# An antibody Fv against an Acinetobacter DNA specificity protein

The starting design was an antibody Fv set against a loop-rich surface of the type I restriction modification DNA specificity domain-containing protein from Acinetobacter.

Target sequence: MTKHWIGYHNVNKTKMSYRALPESVLYTNANGNPHAGDIVWVIEGVGNKSPKLYRLVDCFIVETMDTVIPLQFKGMKKRIIAKRSLMLPNLPINIEDLADKKLLEPLKQYLNTSPGMTGTTDKLPALEILLKMSSSTLD

Starting design: VH: EVTLKESGPALVKPTQTLTLTCTFSGFSLSEVGIGVGWIRQPPGKALEWLANINNNDRKDYNPSLKNRLTISKDTSKNQVVLTMTNMDPVDTATYYCARSDRRGFDVWGQGTMVTVSS VL: DIQMTQSPSSLSASVGDRVTITCLASEDVYNVLAWYQQKPGKAPKLLIYAADFLQSGVPSRFSGSGSGTDYTLTISSLQPEDFATYYCQQGNYYPVTFGGGTKVEIK

Computed backbone of the complex, before any changes:
């Protein structure tokens, strides 16, 4: 059974947006250990004031996980490498653009408390709608 | 080798609608993470982003021009079309199409000069 | 909209000189920043993406640096073929915006 994870890209620790990475990869200190074939939903918060602008920036299928950490990301424990992305990181989606605010609330509560890496079921409906918004047609 | 080429009229009269076609080869808009954007450059001035269309048909427009622009694609023909209404002499520029991805605009067409005058 | 201010607007330098061009964003763009080279009558060419990653096929004398609001393109040893105008571009916020350009002339 495919497990879904929220992975937080920490802009303050990496000093860059996830969009500035050349490939789909998550560097994290979190304890979660996704397996090959699992889905990681990457969220980041931008801005220097609370609340941050939280954006869905990637959704990818896990290929592998290792501990090969580039010097610029020292302090991270592991790197989660994508097999392929299911969305376009160049077009991030603000989570506040979700019209159903009740559906959004579990995701906002998680992000406001101490985001890291966690398996998710209750936040998945909001994430799936956000992914569809990245694919929407404005013909 | 990836290439893009712009085609359309060199001269347009004020109030007319401009239609530009970008024909590309060496990649497909069926590839995840790939799009085509339009950028213009008035003579001697900075580059201005106009619009993007990506592989899943998501369209984004410069808000300052949103009511004037329409972008579409024909994936089977490797074409992207930009339509810009109500042309004015200030819209005189070289118009480029470019492949867009995670990096930005990594391959550009040669550009086509569009002059707007009576 | 994010304003991108390049400096200088133009410069003259000799072959072999180290050239530095700066780009100031009106707010943090979190390294979602590209540099382009444009020669007269030609389309822009991507040099640097994500602030400091060199595009494939670009000579190693080109490098990018910076973070936050302040970004720099450096040409370590200027060559005659580097005569061009250089543009920075942020992609973190819509609309995507470009700097005003820096024209590099060879003495």
């Amino acid at each position: 059974m495919t497990k879904h994870w929220i992975g937080y890209h920490n802009v303050n620790k990496t000093k860059m947006s996830y969009r500035a990475l050349p490939e789909s990869v998550l560097y994290t200190n979190a304890n979660g250990n996704p397996h090959a074939g699992d889905i990681v939903w990457v969220i980041e918060g931008v801005g220097n004031k609370s609340p941050k602008l939280y954006r869905l920036v990637d959704c990818f299928i896990v290929e592998t996980m290792d501990t090969v950490i580039p010097l610029q990301f020292k302090g991270m424990k592991k790197r989660i490498i994508a097999k392929r992305s299911l969305m376009l990181p160049n077009l991030p989606i603000n989570i506040e653009d979700l019209a159903d605010k009740k559906l959004l609330e579990p995701l906002k509560q998680y992000l406001n408390t101490s985001p890291g890496m966690t398996g998710t079921t209750d936040k998945l409906p909001a994430l799936e709608i956000l992914l569809k918004m990245s694919s929407s047609t404005l013909d | 080798e990836v290439t893009l080429k712009e085609s359309g009229p060199a001269l347009v009269k004020p109030t007319q609608t401009l239609t530009l076609t970008c024909t590309f080869s060496g990649f497909s808009l069926s590839e995840v993470g790939i799009g085509v954007g339009w950028i213009r450059q008035p003579p001697g001035k900075a580059l201005e982003w106009l619009a993007n269309i990506n592989n899943n048909d998501r369209k984004d427009y410069n808000p300052s021009l949103k009511n004037r622009l329409t972008i579409s694609k024909d994936t089977s023909k490797n074409q992207v079309v930009l339509t810009m209404t109500n042309m004015d002499p200030v819209d005189t520029a070289t118009y480029y199409c470019a492949r867009s991805d995670r990096r930005g605009f990594d391959v550009w067409g040669q550009g086509t000069m569009v002059t707007v005058s009576s | 909209d994010i304003q991108m201010t390049q400096s200088p607007s133009s410069l003259s330098a000799s072959v072999g000189d180290r050239v530095t061009i700066t780009c100031l964003a009106s707010e943090d763009v979190y390294n979602v920043l590209a540099w382009y080279q444009q020669k007269p009558g030609k389309a822009p060419k991507l040099l640097i993406y994500a602030a400091d990653f060199l595009q494939s096929g670009v000579p190693s004398r080109f490098s990018g640096s910076g973070s936050g609001t302040d970004y720099t393109l450096t040409i370590s040893s200027l060559q005659p073929e580097d005569f061009a105008t250089y543009y920075c571009q942020q992609g973190n916020y819509y609309p995507v915006t470009f700097g005003g350009g820096t024209k590099v002339e060879i003495k």

Binder residues are marked VH or VL and numbered sequentially along each chain. All structures and changes in binding were computed, and none was checked by experiment.

In CDR-L1, VL Tyr30 lay against target Val11, Met16, Ser17 and Val46, with VL Asn31 on Met16 and VL Val32 on Arg19. CDR-L2 covered target Ala20 and Pro22, and CDR-L3 hydrogen-bonded to Arg19 and Arg55. VH Arg102 reached the target backbone at Tyr18 and Leu21, while VH Asn56 met Ser134 and Ser135. Each round made one substitution in the parent, the best design up to that point.

## CDR-L1 and the start of CDR-H3

Round 1 changed VL tyrosine 30 to proline, and relative to the parent this variant was predicted to bind worse. Besides covering the patch around target Val11 and Met16, the tyrosine had formed a main-chain hydrogen bond with Ser17 and bonded to the backbone of Gly47. The proline variant could not be placed reliably. Proline lacks both an aromatic ring and a backbone NH, so it probably could not reproduce that arrangement, and tyrosine stayed.

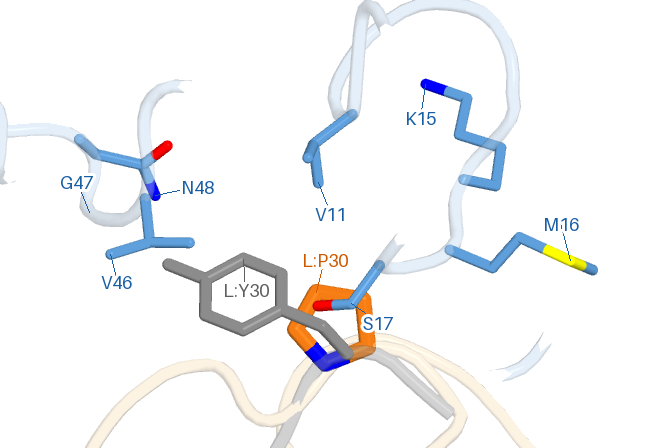
VL tyrosine 30 (gray) to proline (orange), with target residues in blue, including Val11, Met16, Ser17 and Val46. The close-ups each come from a single predicted structure, whose polar contacts are dashed; the description keeps to bonds found in a majority of the models.

In round 2, according to the structural model, VH serine 100 to isoleucine greatly increased binding. The serine had made no lasting contact, and the isoleucine only grazed target Asn90. Elsewhere, however, VH Val32 settled against target Leu86, and the backbone of VH Asp101 gained a hydrogen bond to Asn90. The branched, nonpolar side chain may therefore have helped mainly by shaping CDR-H3. This variant became the parent.

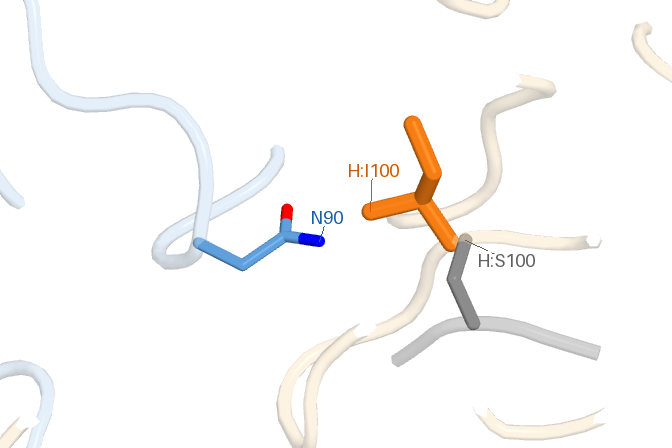
VH serine 100 to isoleucine, shown with target Asn90.

The predicted outcome of round 3, VL asparagine 31 to threonine, was a strongly destabilized complex. Asparagine had rested on target Met16, whereas the variant had no dependable binding mode. Threonine branches close to the backbone and may have disturbed the loop that also carries VL Tyr30. The substitution was dropped.

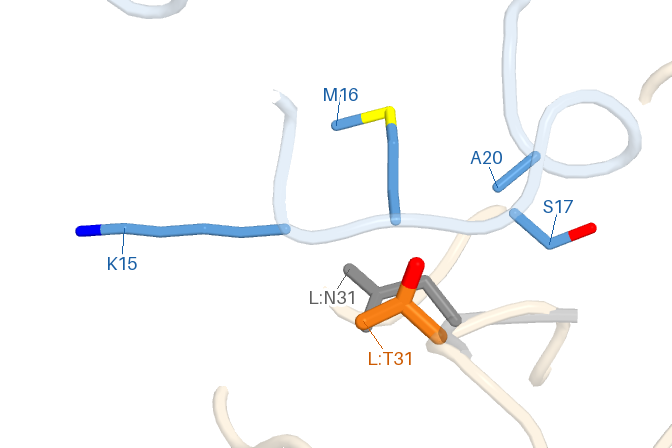
VL asparagine 31 to threonine, with target Lys15, Met16, Ser17 and Ala20.

Round 4 took VH isoleucine 100 to tryptophan, which was expected to bind far worse than the parent. The indole made fuller contact with target Asn90, but the VH Asp101 hydrogen bond to that residue disappeared. VH Val32 also left target Leu86, and VH Arg58 left Ile93. Making room for the large ring apparently cost more than its own contact returned, and isoleucine was kept.

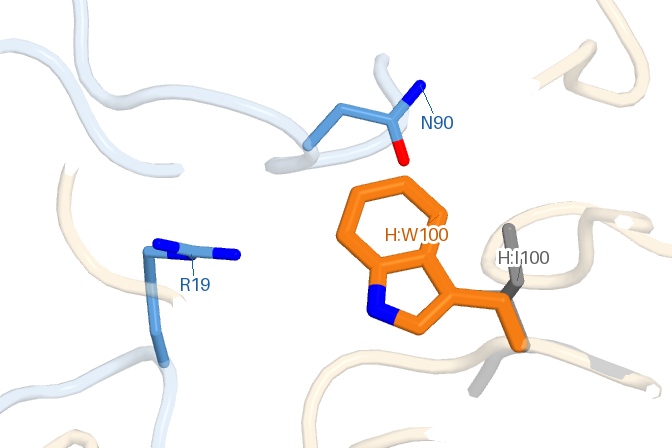
VH isoleucine 100 to tryptophan near target Arg19 and Asn90, with the parent laid onto the new pose.

## CDR-H3 and CDR-H2

In round 5, the model indicated that VH arginine 102 to glycine sharply decreased binding. In the parent, the arginine hydrogen-bonded to the backbone of target Leu21 and Glu23 and lay against Glu23 and Pro89. No trustworthy pose emerged with glycine, which removes the side chain and may also loosen the loop. The parent was unchanged.

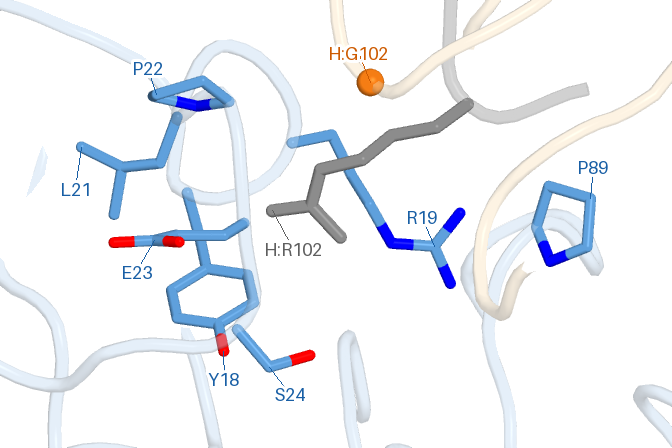
VH arginine 102 to glycine, with target residues including Leu21, Glu23 and Pro89.

Round 6, VH aspartate 60 to serine, had the computed effect of greatly destabilizing the complex. The aspartate had only brushed target Leu91, and the serine made no persistent contact, so the contacts did not explain a loss this large. Aspartate remained in place.

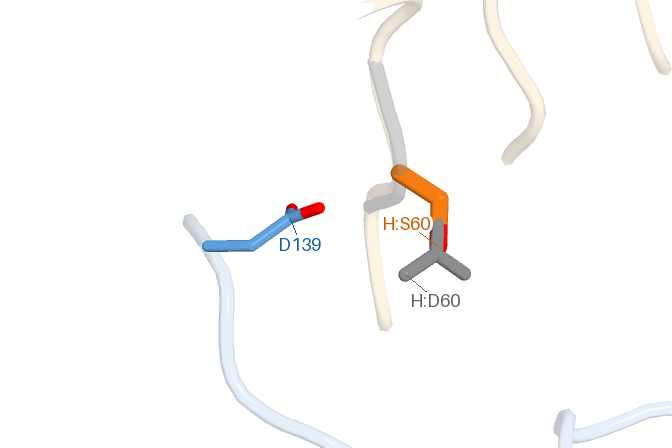
VH aspartate 60 to serine and target Asp139, with the parent superposed on the new pose.

Round 7 changed VH arginine 102 to phenylalanine, and predicted binding was far weaker than the parent's. The variant's position on the target was uncertain. Phenylalanine supplies bulk, but its ring cannot donate hydrogen bonds to backbone carbonyls, which suggested that filling the space beside target Leu21 and Glu23 was not enough. It was not carried forward.

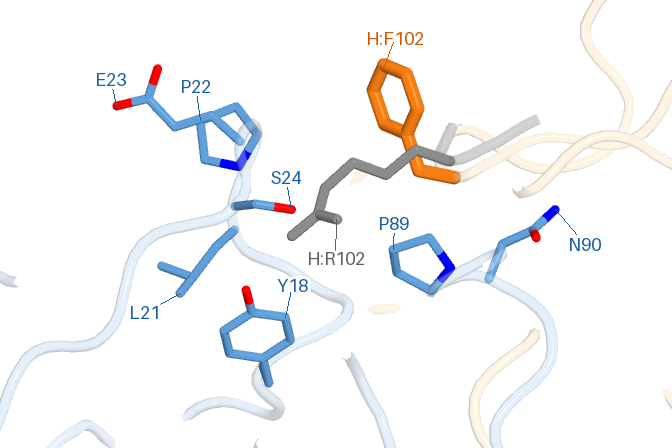
VH arginine 102 to phenylalanine, laid onto the parent's pose near target Leu21, Glu23, Pro89 and Asn90.

In round 8, VH asparagine 54 to serine left modelled binding about the same. Packing against target Leu91 gave way to a hydrogen bond with Asn90, and the Fv shifted. VH Arg58 met target Asn90, VH Ile100 met Pro89, and VH Arg102 moved from Pro89 to Leu88. The backbone hydrogen bonds from VH Asp101 to target Asn90 and from VL Gly91 to Arg19 were lost. Gains and losses seem to have cancelled, and the parent was retained.

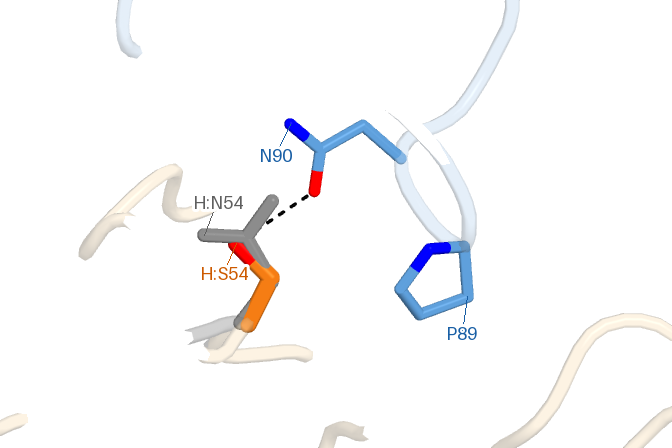
VH asparagine 54 to serine beside target Pro89 and Asn90, with the parent laid onto the new pose.

The computed outcome of round 9, VH arginine 102 to methionine, was a much less stable complex. The arginine's contacts with target Leu21, Glu23 and Pro89 gave way to an ill-defined pose. Methionine is long and flexible like arginine but has no charge or side-chain donors. Together with glycine and phenylalanine, it pointed to the guanidinium group as the likely requirement, and arginine stayed.

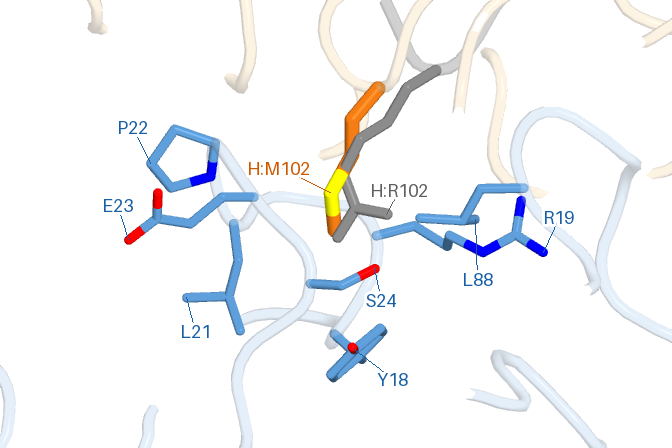
VH arginine 102 to methionine, with target residues including Leu21, Glu23, Ser24 and Leu88.

## The VL loops along target Met16 to Pro22

Round 10 changed VL tyrosine 30 to arginine, which was predicted to bind far worse than the parent. The model could not settle on a placement for this variant. Arginine can donate hydrogen bonds, but its charge is probably a poor match for target Val11, Met16 and Val46. As with proline, the flat aromatic surface was gone, and the substitution was set aside.

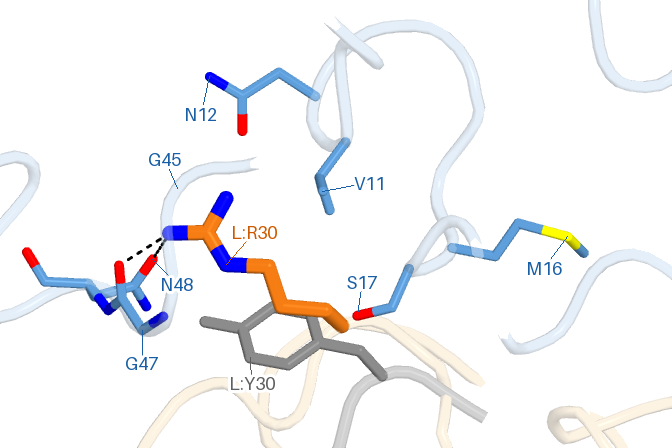
VL tyrosine 30 to arginine, with target residues including Val11, Met16, Ser17 and Gly47.

According to the model, round 11, VL phenylalanine 53 to tyrosine, increased binding. Both rings lay on target Pro22, a common pairing of aromatic and proline side chains. The added hydroxyl may suit a partly solvated position, although no new contact accounted for the gain. This variant became the parent.

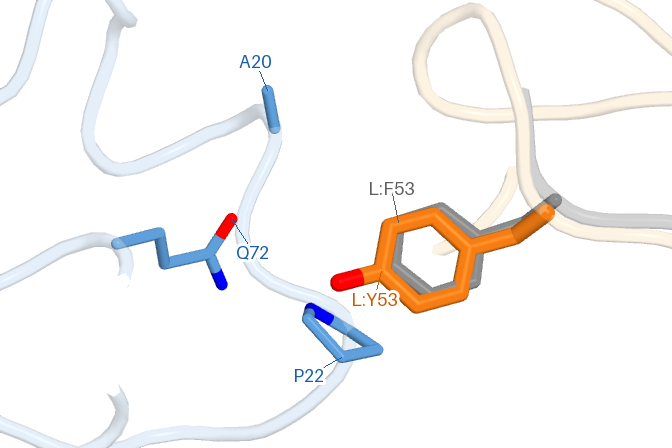
VL phenylalanine 53 to tyrosine, with target Ala20, Pro22 and Gln72.

In round 12, VL asparagine 92 to glutamate was computed to destabilize the complex severely. The asparagine had made backbone hydrogen bonds to target Arg19 and Arg55, and its side chain also bonded to Arg55. Although a carboxylate might seem a natural partner for these arginines, the variant gave no reliable pose. Burial of the charge or repulsion from target Glu44 could have been responsible. Glutamate was not kept.

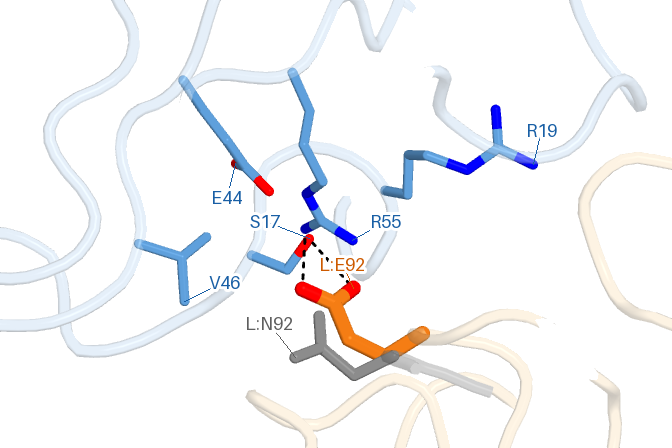
VL asparagine 92 to glutamate, with target Ser17, Arg19, Glu44, Val46 and Arg55.

## The VH loops along target Ser85 to Leu91

Round 13 took VH valine 32 to glutamine, and the variant was expected to bind much more weakly than the parent. Valine had sat against target Leu86, while glutamine only skimmed Ser85 and Leu88. VL Tyr93 also lost its contact with target Leu53. A longer, polar side chain probably fitted this hydrophobic stretch poorly, and valine was retained.

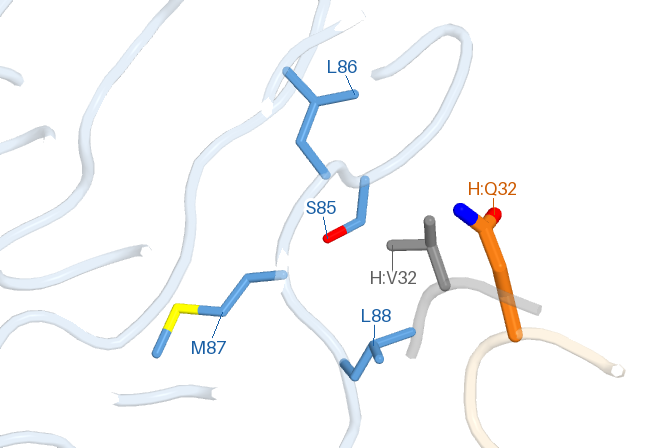
VH valine 32 to glutamine, with target Ser85, Leu86, Met87 and Leu88.

In round 14, VH isoleucine 100 to methionine decreased modelled binding. In this parent the isoleucine rested on target Leu88. Methionine lay on Leu91 instead, and VH Arg58 lost a hydrogen bond to the backbone of target Pro92. Read alongside serine and tryptophan, this suggested that a compact, branched shape mattered as well as hydrophobicity. Isoleucine stayed.

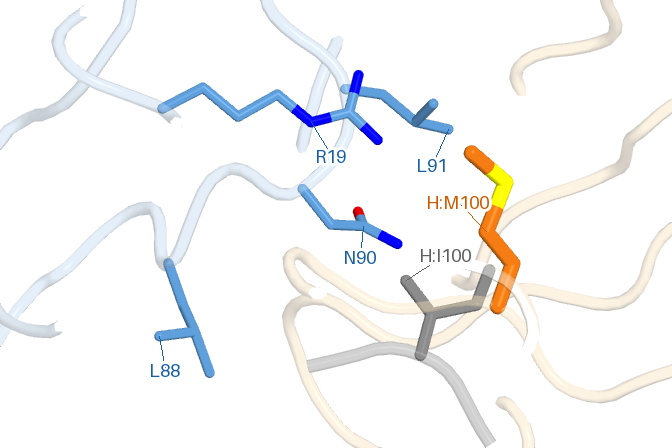
VH isoleucine 100 to methionine, with target Arg19, Leu88, Asn90 and Leu91.

## CDR-L3 beside target Arg19 and Arg55

The predicted outcome of round 15, VL asparagine 92 to methionine, was a more stable complex. Methionine kept the backbone hydrogen bonds to target Arg19 and Arg55 and traded the side-chain bond for packing against Ser17 and Val46. VH Val32 gained contact with target Met87, and VH Asn56 bonded to the backbone of Leu131. Meanwhile, VH Arg102 and VL Tyr30 lost bonds to the target backbone at Tyr18 and Gly47, respectively. Given the glutamate result, the site appeared to prefer an uncharged side chain with some nonpolar reach. The substitution was kept.

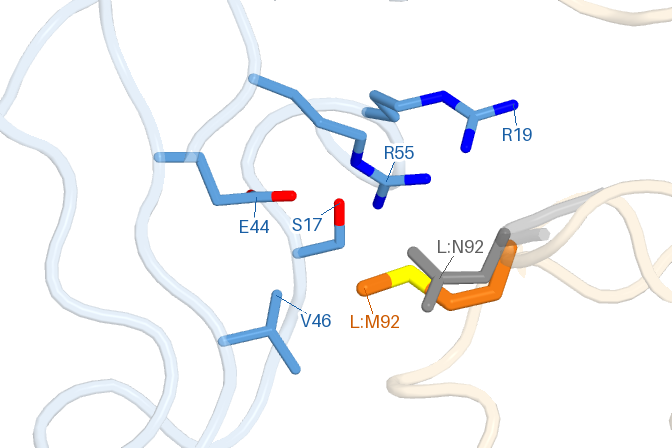
VL asparagine 92 to methionine, with target Ser17, Arg19, Glu44, Val46 and Arg55.

## The whole interface

The best design combined VH serine 100 to isoleucine, VL phenylalanine 53 to tyrosine and VL asparagine 92 to methionine. It was predicted to bind far better than the starting design.

Final design: VH: EVTLKESGPALVKPTQTLTLTCTFSGFSLSEVGIGVGWIRQPPGKALEWLANINNNDRKDYNPSLKNRLTISKDTSKNQVVLTMTNMDPVDTATYYCARIDRRGFDVWGQGTMVTVSS VL: DIQMTQSPSSLSASVGDRVTITCLASEDVYNVLAWYQQKPGKAPKLLIYAADYLQSGVPSRFSGSGSGTDYTLTISSLQPEDFATYYCQQGMYYPVTFGGGTKVEIK

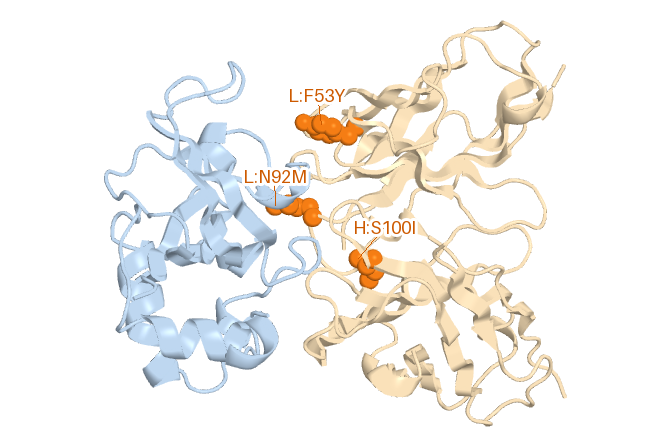
The final complex, with the target in pale blue, the binder in pale orange and the side chains that differ from the start as orange spheres.

On the VL side, the predictions favored Tyr30 over the target's Val11, Met16 and Val46 patch, with VL Asn31 beside it. They also favored tyrosine at VL 53 on target Pro22, and methionine at VL 92, which reached Val46 while its backbone held Arg19 and Arg55.

On the VH side, they favored branched hydrophobic residues, Val32 and Ile100, against target Leu86 to Leu88. Arginine was preferred at VH 102, where in the final model it hydrogen-bonded to target Ser24 and the Leu21 and Glu23 backbone and formed a salt bridge with Asp58. VH 54 accepted asparagine or serine, while VH 60 preferred aspartate to serine for no evident reason.

The predictions argued against proline or arginine at VL 30, threonine at VL 31 and glutamate at VL 92. They likewise disfavored a long polar residue at VH 32, a small polar, bulky or flexible one at VH 100, and loss of the charged hydrogen-bond donor at VH 102.